# Mutating a minibinder against Cas2

The target was Cas2, a CRISPR-associated endonuclease from the Patescibacteria group; the sequence used may be just one domain of the protein.

Target sequence: MLRGKSLTKEILFMAAAGPIILSTLFLPNAAQMLKPLIRWRKNWNKIDRHLIRNAIKRLNNKRLVALTQKGDNLYIEITENGKKLIKNFDYDNLILLRPKKWDKKWRLVIFDIPEKKNKERRAFSVKLKDLGFYPLQESVFIYPYDCRDEIDFVCSFLSIDHYVNYCVVDILDKKEGELRKFFNLNLS

The binder was a minibinder of 67 residues with three helices.

Starting sequence: MSSDSSRAEFLKFMYIRTAYRAYNKAKKSGDEDEFDELAEKIEDAIESGNYEEARELLQELVQKFLS

Predicted complex (target, then binder):
């Protein structure tokens, strides 16, 4: 996709936040505008207008961004293809928030995904484990912190929304001791 | 969690997604130093593997400059 084109990827993600006025990228202070985006770059002083122009051209050629005229200004706007690429990135790299204080409630993800969607069921189970869920049973996973938005995103991405329930519970049976240990609750 | 580098990369691109607009707002209000301080904390948290802290700091960035 955007292999080895770090600046190209950075501009795409910047465009995901909203339209970018193209002409400002070619002003003498364009590097100043990009400074907050490239904090992790080792070679800040090697970014120039030609690199920026080439990155935008690559994004446009791949139909990940479009150039849109609004009045006197030409804008860089993310396309539906660009949004899809970012959704794939988000899915692959999703993390769950772990707040400092636990509300002492448990989040259960319960699903009954039909055999015709077995590939999606396997992907969902793997993703839940990768996110740090504990597998209580084959189709029941548990996590101590709020993650409703993240689970909704994963289910939408896999098109399995209808088959998945997100539950918040106060009490667990005898497994609570094991779960508190697994998640390092009340120990740190 | 499957990979620390994957989590770090996700947070870096979350930052990039918001930083452009937040910096422009900070610049208009004269709060560039405040932005730079918060951005450095986010960078330090990500590099230290404190990903939950980094996400909380990103939320603070949004609240302070993009609210």
């Amino acid at each position: 996709m955007l292999r080895g084109k770090s600046l190209t990827k950075e501009i795409l993600f910047m465009a995901a936040a909203g339209p970018i006025i193209l002409s400002t990228l070619f002003l003498p202070n364009a590097a100043q505008m990009l400074k907050p985006l490239i904090r992790w770059r080792k070679n800040w002083n090697k970014i120039d207008r030609h690199l920026i122009r080439n990155a935008i051209k690559r994004l446009n050629n791949k139909r990940l961004v479009a150039l849109t005229q609004k009045g006197d200004n030409l804008y860089i706007e993310i396309t539906e293809n660009g949004k899809k690429l970012i959704k794939n990135f988000d899915y692959d790299n999703l993390i769950l928030l772990r707040p400092k204080k636990w509300d002492k409630k448990w989040r259960l993800v319960i699903f009954d995904i039909p055999e015709k969607k077995n590939k999606e069921r396997r992907a969902f189970s793997v993703k839940l484990k990768d996110l740090g869920f504990y597998p209580l049973q084959e189709s029941v996973f548990i996590y101590p912190y709020d993650c409703r938005d993240e689970i909704d995103f994963v289910c939408s991405f896999l098109s399995i929304d209808h088959y998945v329930n997100y539950c918040v519970v106060d009490i667990l049976d005898k497994k609570e001791g094991e779960l508190r240990k697994f998640f390092n609750l009340n120990l740190s | 969690m499957s990979s620390d580098s994957s989590r770090a990369e996700f947070l870096k691109f979350m930052y990039i997604r918001t930083a452009y607009r937040a910096y422009n707002k900070a610049k208009k209000s004269g709060d560039e130093d405040e932005f730079d301080e918060l951005a450095e904390k986010i960078e330090d948290a990500i590099e230290s593997g404190n990903y939950e802290e980094a996400r909380e700091l990103l939320q603070e960035l949004v609240q302070k400059f993009l609210s």

The site was a largely helical surface of the target. Its hydrophobic residues, including Phe13, Met14, Pro36, Leu37, Trp40 and Phe89, lay among charged ones such as Lys9, Glu10, Arg39 and Asp90, with a loop carrying Leu94, Ile95 and Leu97 alongside. The binder's first helix supplied most of the starting contacts.

All structures and binding outcomes here came from a predictive model, and none was measured experimentally. Each design carried three binder mutations and was compared with the reference, the best design up to that point, initially the starting sequence.

## Design 1: glutamine in place of Leu11, leucine in place of Phe13, aspartate in place of Glu43

These mutations were predicted to be tolerated, and the reference stayed. On the first helix, Leu13 touched the same target residues as the phenylalanine had: Lys9, Glu10, Phe13 and Phe89. A ring therefore seemed dispensable there. On the second helix, the shorter Asp43 kept the salt bridge to target Arg39 but lost contact with Trp40. Gln11 only grazed target Ile95.

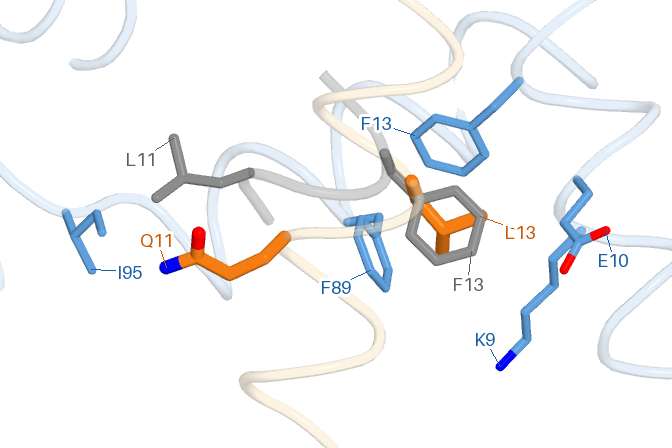
Binder mutations to Leu13 and Gln11 are shown with target Lys9, Glu10, Phe13, Phe89 and Ile95; old side chains are gray, new ones orange and target residues blue. Here and below, any dashes link polar atoms that lie close in one sampled model; the text counts only contacts that most of the models share.

## Design 2: threonine in place of Phe10, phenylalanine in place of Lys12, lysine in place of Arg17

The result was a large predicted loss. In the reference, binder Phe10 lay against target Asn93, Leu94 and Ile95, and Lys12 against Trp40. Binder Arg17 rested on target Phe13 and Ala16 while forming a salt bridge with Asp90. Lysine keeps that charge but lacks arginine's broad, flat tip, which may have mattered. The model could not place this variant reliably, so its new contacts were unknown.

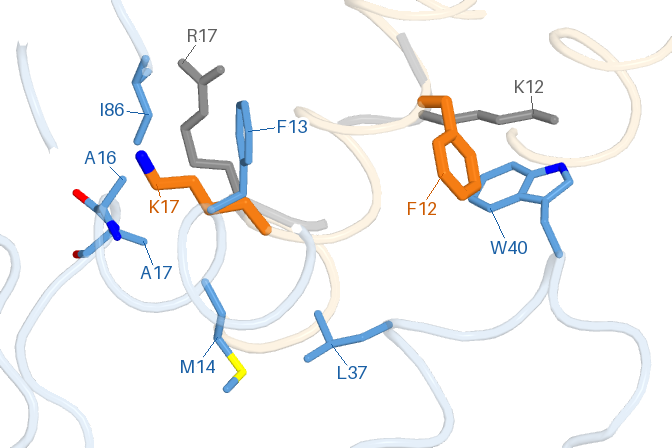
Binder mutations to Lys17 and Phe12, overlaid on the reference pose, appear with target Phe13, Ala16, Ala17 and Trp40.

## Design 3: serine in place of Ile16, aspartate in place of Glu40, lysine in place of Glu56

By the model, this design was far less likely to bind, and its position was uncertain. Binder Ile16 had nestled against target Glu10 and Phe13, whereas the two glutamates had only brushed the target. Losing hydrophobic bulk to a small, polar serine was the likeliest cause, though it was not tested alone.

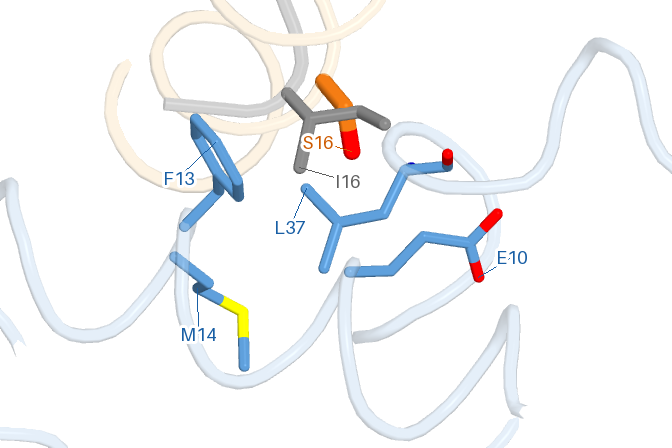
The binder mutation to Ser16 is overlaid on the reference pose beside target Glu10, Phe13, Met14 and Leu37.

## Design 4: phenylalanine in place of Leu11, arginine in place of Lys12, isoleucine in place of Phe13

This combination was predicted to be damaging and gave no dependable model of the complex. Binder Leu11 had made no steady contact, while Lys12 and Phe13 both sat in the interface. Leucine had been accepted at position 13, so if isoleucine contributed, its branching next to the backbone may have mattered more than its greasiness.

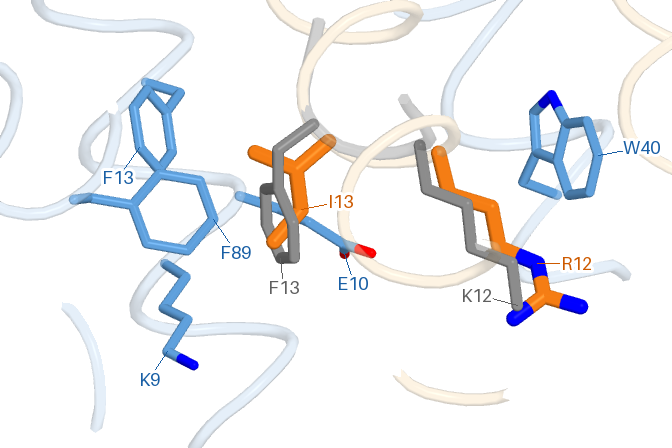
Binder mutations to Ile13 and Arg12 are drawn with target Lys9, Glu10, Phe13, Trp40 and Phe89.

## Design 5: phenylalanine in place of Arg17, histidine in place of Tyr20, histidine in place of Asp36

A predicted loss followed, with no trustworthy binding geometry. Phe17 could not reproduce the arginine's salt bridge to target Asp90. Binder Tyr20 had covered target Met14, Ile20 and Leu37, a hydrophobic patch that may suit the smaller, more polar histidine poorly. Binder Asp36 had been peripheral.

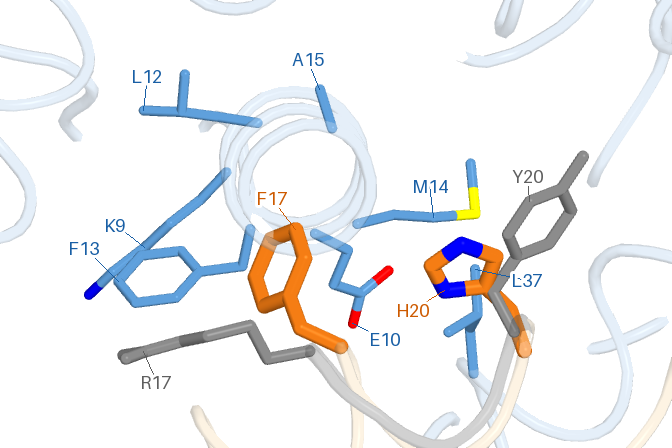
Binder mutations to Phe17 and His20, laid onto the reference pose, appear with target Phe13, Met14 and Leu37.

## Design 6: alanine in place of Ser2, isoleucine in place of Leu11, lysine in place of Tyr15

The model rated this design less likely to bind and left its placement unresolved. Binder Ser2 and Leu11 had made little or no contact. Tyr15, however, had hydrogen-bonded to the backbone of target Pro36 and leaned on Pro36, Arg39 and Trp40. Lysine removed the ring and may have brought an unwelcome positive charge near Arg39.

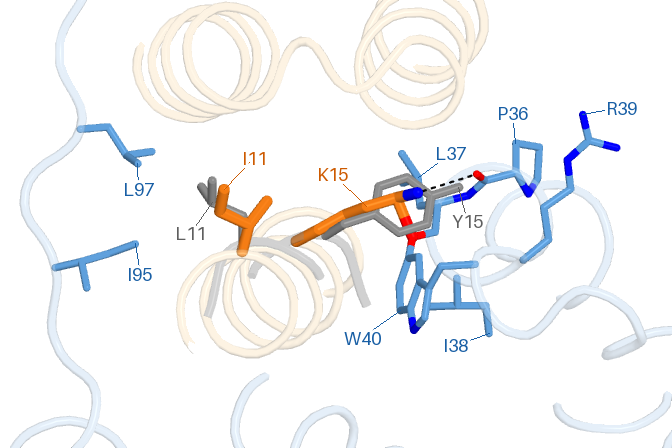
Binder mutations to Lys15 and Ile11 are shown with target Pro36, Arg39, Trp40 and Ile95.

## Design 7: arginine in place of Lys12, asparagine in place of Arg17, glycine in place of Glu52

These changes were predicted to be severely damaging. Short, neutral Asn17 could form no salt bridge with target Asp90. Gly52 removed a side chain that had touched target Arg98, and glycine could also have loosened the third helix. With no reliable complex to inspect, these effects could not be separated from that of Arg12.

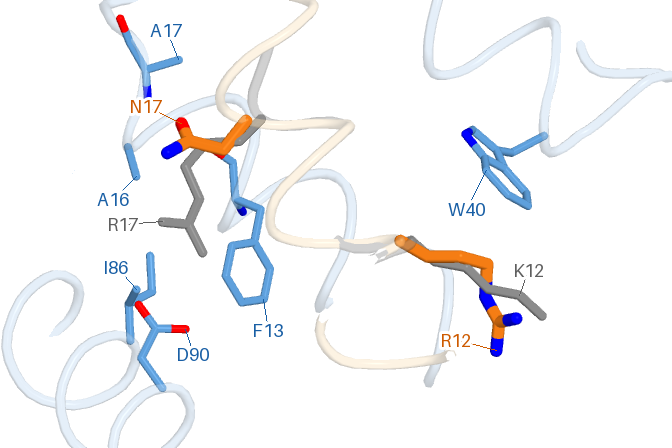
Binder mutations to Asn17 and Arg12 appear with target Phe13, Ala16, Trp40 and Asp90.

## Design 8: serine in place of Phe10, isoleucine in place of Tyr20, glutamine in place of Arg55

This design was about as likely to bind as the reference, by the model, and did not replace it. The binder shifted on the target. Ser10 gave up target Leu94 and Ile95 but hydrogen-bonded to Asn93, while Ile20 kept hydrophobic contact with Met14 and Leu37. Gln55 lost the arginine's contact with target Leu97 and salt bridge to Glu150, touching Ile95 instead. New contacts, including a hydrogen bond from binder Lys12 to target Ser6, may have compensated.

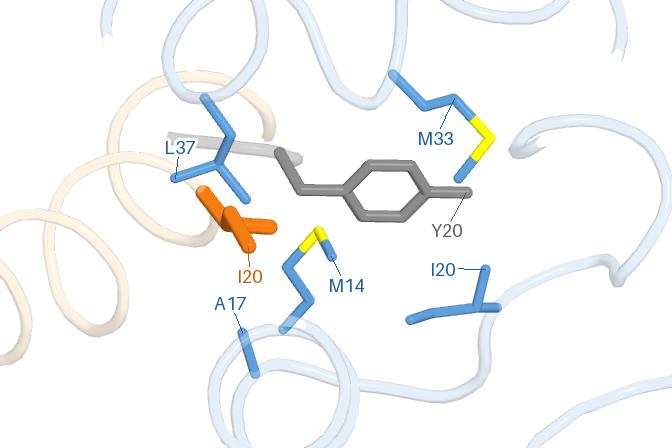
The binder mutation to Ile20 is shown with target Met14, Ala17, Ile20 and Leu37.

## Design 9: lysine in place of Phe13, tryptophan in place of Arg17, valine in place of Glu43

The outcome was a predicted loss, with no convincing docked structure. The mutations removed the binder's salt-bridge partners for target Asp90 and Arg39. They also put a positive charge where a ring had touched target Phe13, Phe89 and the already positive Lys9. Any of these could have contributed.

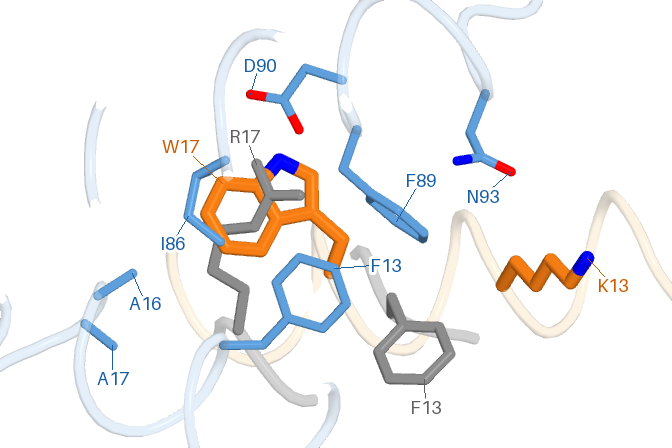
Binder mutations to Trp17 and Lys13 are drawn with target Phe13, Ala16, Phe89 and Asp90.

## Design 10: arginine in place of Tyr15, lysine in place of Arg17, glutamate in place of Arg55

Binding became much less likely, according to the model, which settled on no clear orientation. Two mutations risked charge repulsion: binder Arg15 near target Arg39, and binder Glu55 where arginine had paired with target Glu150. Lys17 again appeared in a large predicted loss, but again not alone.

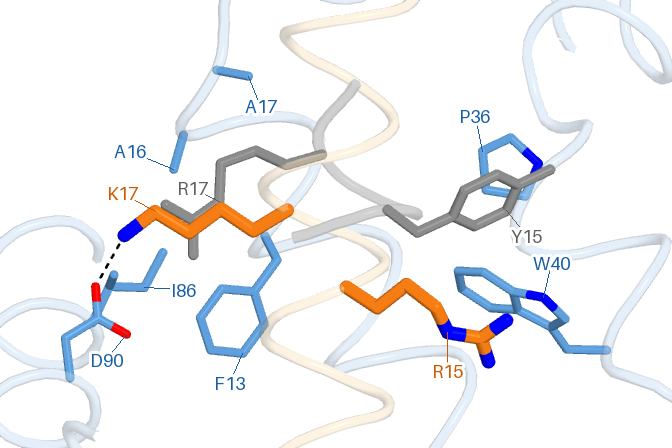
Binder mutations to Lys17 and Arg15 appear with target Phe13, Pro36, Trp40 and Asp90.

## Design 11: tyrosine in place of Phe10, tryptophan in place of Tyr23, tyrosine in place of Val62

Together these gave a large predicted gain and became the new reference. Tyr10 kept the phenylalanine's contacts with target Asn93, Leu94 and Ile95 and added Phe89 and Asp90. A ring tipped with a hydroxyl plausibly suited this mixed hydrophobic and polar surface. Trp23 lay on target Pro36, as the tyrosine had, and Tyr62 made no steady target contact. Binder Tyr20 also reached target Ala17 and Gly18. Tyr10 offered the most visible explanation, but the gain belonged to all three together.

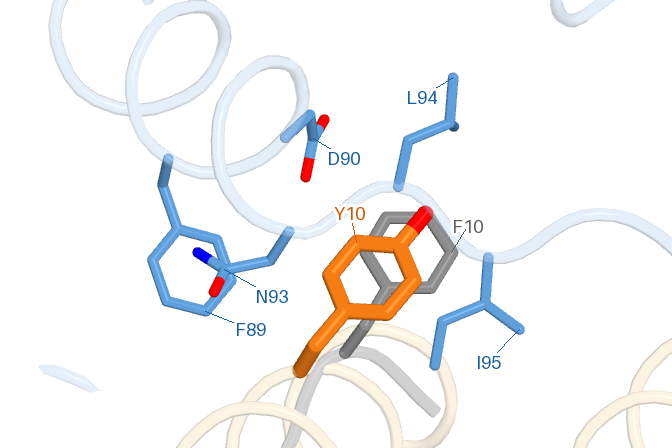
The binder mutation to Tyr10 is shown with target Phe89, Asp90, Asn93, Leu94 and Ile95.

## Design 12: isoleucine in place of Glu9, lysine in place of Arg21, methionine in place of Glu56

Against the new reference, this was a steep predicted loss, and the complex could not be modelled with confidence. Binder Glu9 had formed a salt bridge with target Lys9, Glu56 had lain against Arg98 and Pro99, and Arg21 had touched Ala17. Replacing two acids with hydrophobic residues probably suited their positively charged neighbors poorly.

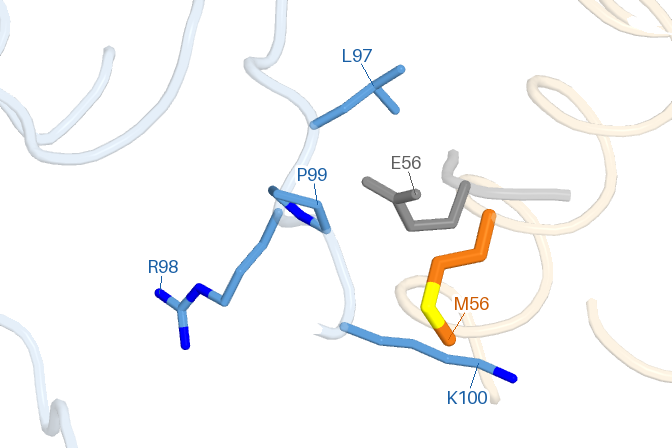
The binder mutation to Met56 appears with target Leu97, Arg98, Pro99 and Lys100.

## Design 13: phenylalanine in place of Ile16, glutamine in place of Lys27, lysine in place of Arg55

This set was predicted to be advantageous and was carried forward as the reference. Binder Ile16 had touched target Glu10, Phe13 and Met14. The larger Phe16 left Phe13 but extended to Pro36, Leu37 and Trp40, apparently filling more of the hydrophobic surface. Lys55 kept target Leu97 and the Glu150 salt bridge, although it lost the arginine's contact and backbone hydrogen bond with Ile95. Gln27 just skimmed target Gln32. Phe16 was thus the likeliest contributor, though it was not isolated.

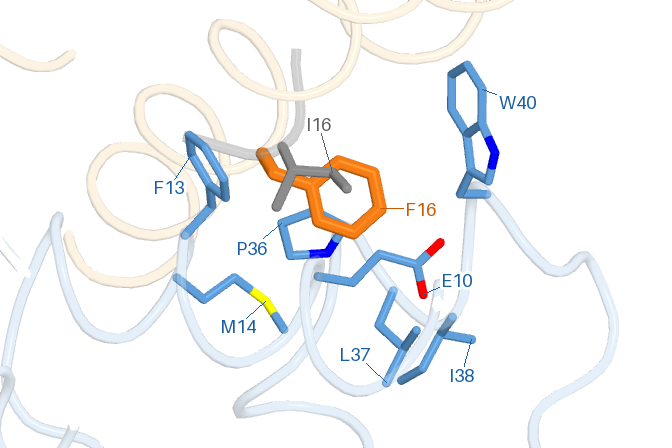
The binder mutation to Phe16 is drawn with target Glu10, Phe13, Met14, Pro36, Leu37 and Trp40.

## Design 14: glutamate in place of Lys12, glutamate in place of Phe13, tyrosine in place of Phe35

The model found this design far less likely to bind. Binder Lys12 had formed a salt bridge with target Glu10 in the reference, and Glu12 lost it, keeping only Trp40. Glu13 gained a salt bridge to target Lys9 but lost contact with Glu10 and Phe13. Tyr35 came away from target Lys35. The new charge pair apparently could not repay the lost packing and the added negative charge near Glu10.

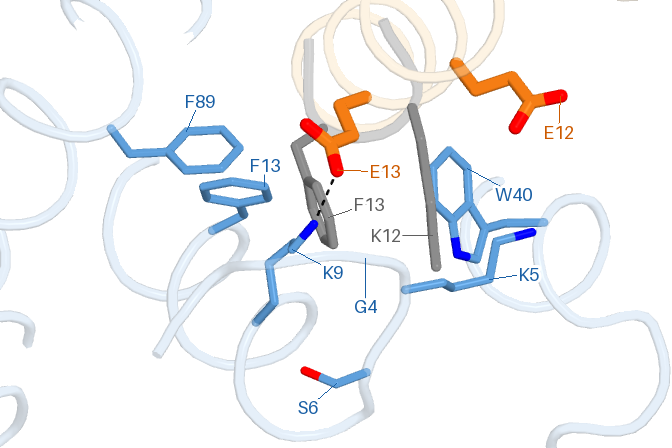
Binder mutations to Glu13 and Glu12 are shown with target Lys9, Phe13, Trp40 and Phe89.

## Design 15: tyrosine in place of Phe13, valine in place of Glu43, lysine in place of Glu47

Predicted binding was essentially unchanged, so the reference remained. Tyr13 preserved all the phenylalanine's contacts. Val43 still touched target Arg39 and Trp40 but could not form the salt bridge. A hydrogen bond from binder Lys47 to the target's Trp40 backbone, and a salt bridge from binder Asp44 to target Lys42, may have offset that loss.

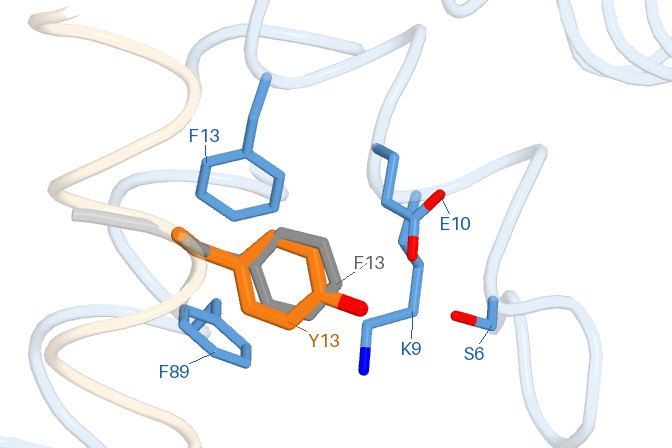
The binder mutation to Tyr13 appears with target Ser6, Lys9, Glu10, Phe13 and Phe89.

## Design 16: threonine in place of Tyr20, lysine in place of Arg21, tryptophan in place of Phe35

This combination was predicted to be highly damaging. Binder Tyr20 had spanned target Met14, Ala17, Gly18 and Ile20 and hydrogen-bonded to the Pro19 backbone; the small Thr20 reached only Ala17. Lys21 kept its contact with target Ala17, and Trp35 added Pro36 and Arg39 to Lys35. Uncovering the hydrophobic patch at position 20 seemed the likeliest cause.

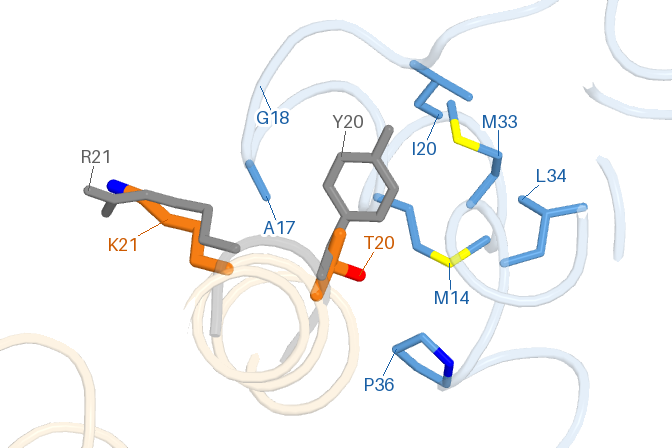
Binder mutations to Thr20 and Lys21 are drawn with target Met14, Ala17, Gly18 and Ile20.

## The final design and what the target favors

Design 13 was the best overall, carrying Tyr10, Trp23 and Tyr62 from design 11 along with Phe16, Gln27 and Lys55. By the model it was far more likely to bind than the starting design, and its interface was predicted with confidence.

Final sequence: MSSDSSRAEYLKFMYFRTAYRAWNKAQKSGDEDEFDELAEKIEDAIESGNYEEAKELLQELYQKFLS

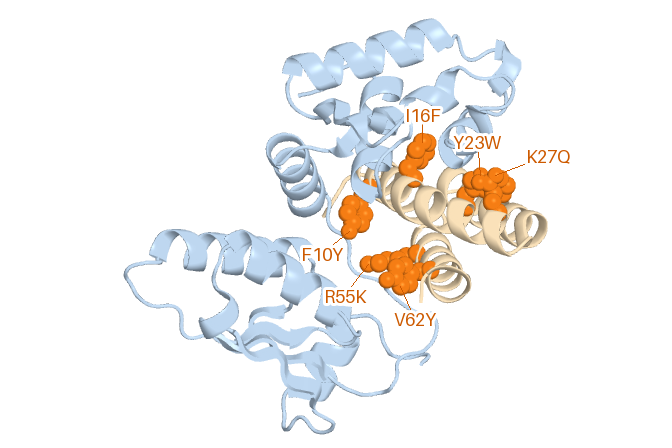
The final complex shows the target in pale blue and the binder in pale orange, with side chains that differ from the start as orange spheres.

Because mutations always came in threes, preferences at single positions remained inferences. The predictions favored large hydrophobic side chains along the binder's first helix: tyrosine at 10 against target Asn93 to Ile95, phenylalanine at 16 between Met14, Leu37 and Trp40, and tyrosine at 20 over Met14 and Ile20. Position 13 accepted phenylalanine, tyrosine or leucine. Serine at 10 and isoleucine at 20 were tolerated together in a shifted pose.

Around this core, the predictions favored complementary charges: binder Glu9 with target Lys9, Lys12 with Glu10, and Arg17 with Asp90. Every design that replaced Arg17 gave a predicted loss, whereas the salt bridges at binder positions 43 and 55 proved more negotiable. The changes to avoid, by these predictions, were charged residues at 13 or 15, an acid at 12 or 55, and small polar residues at 16 or 20.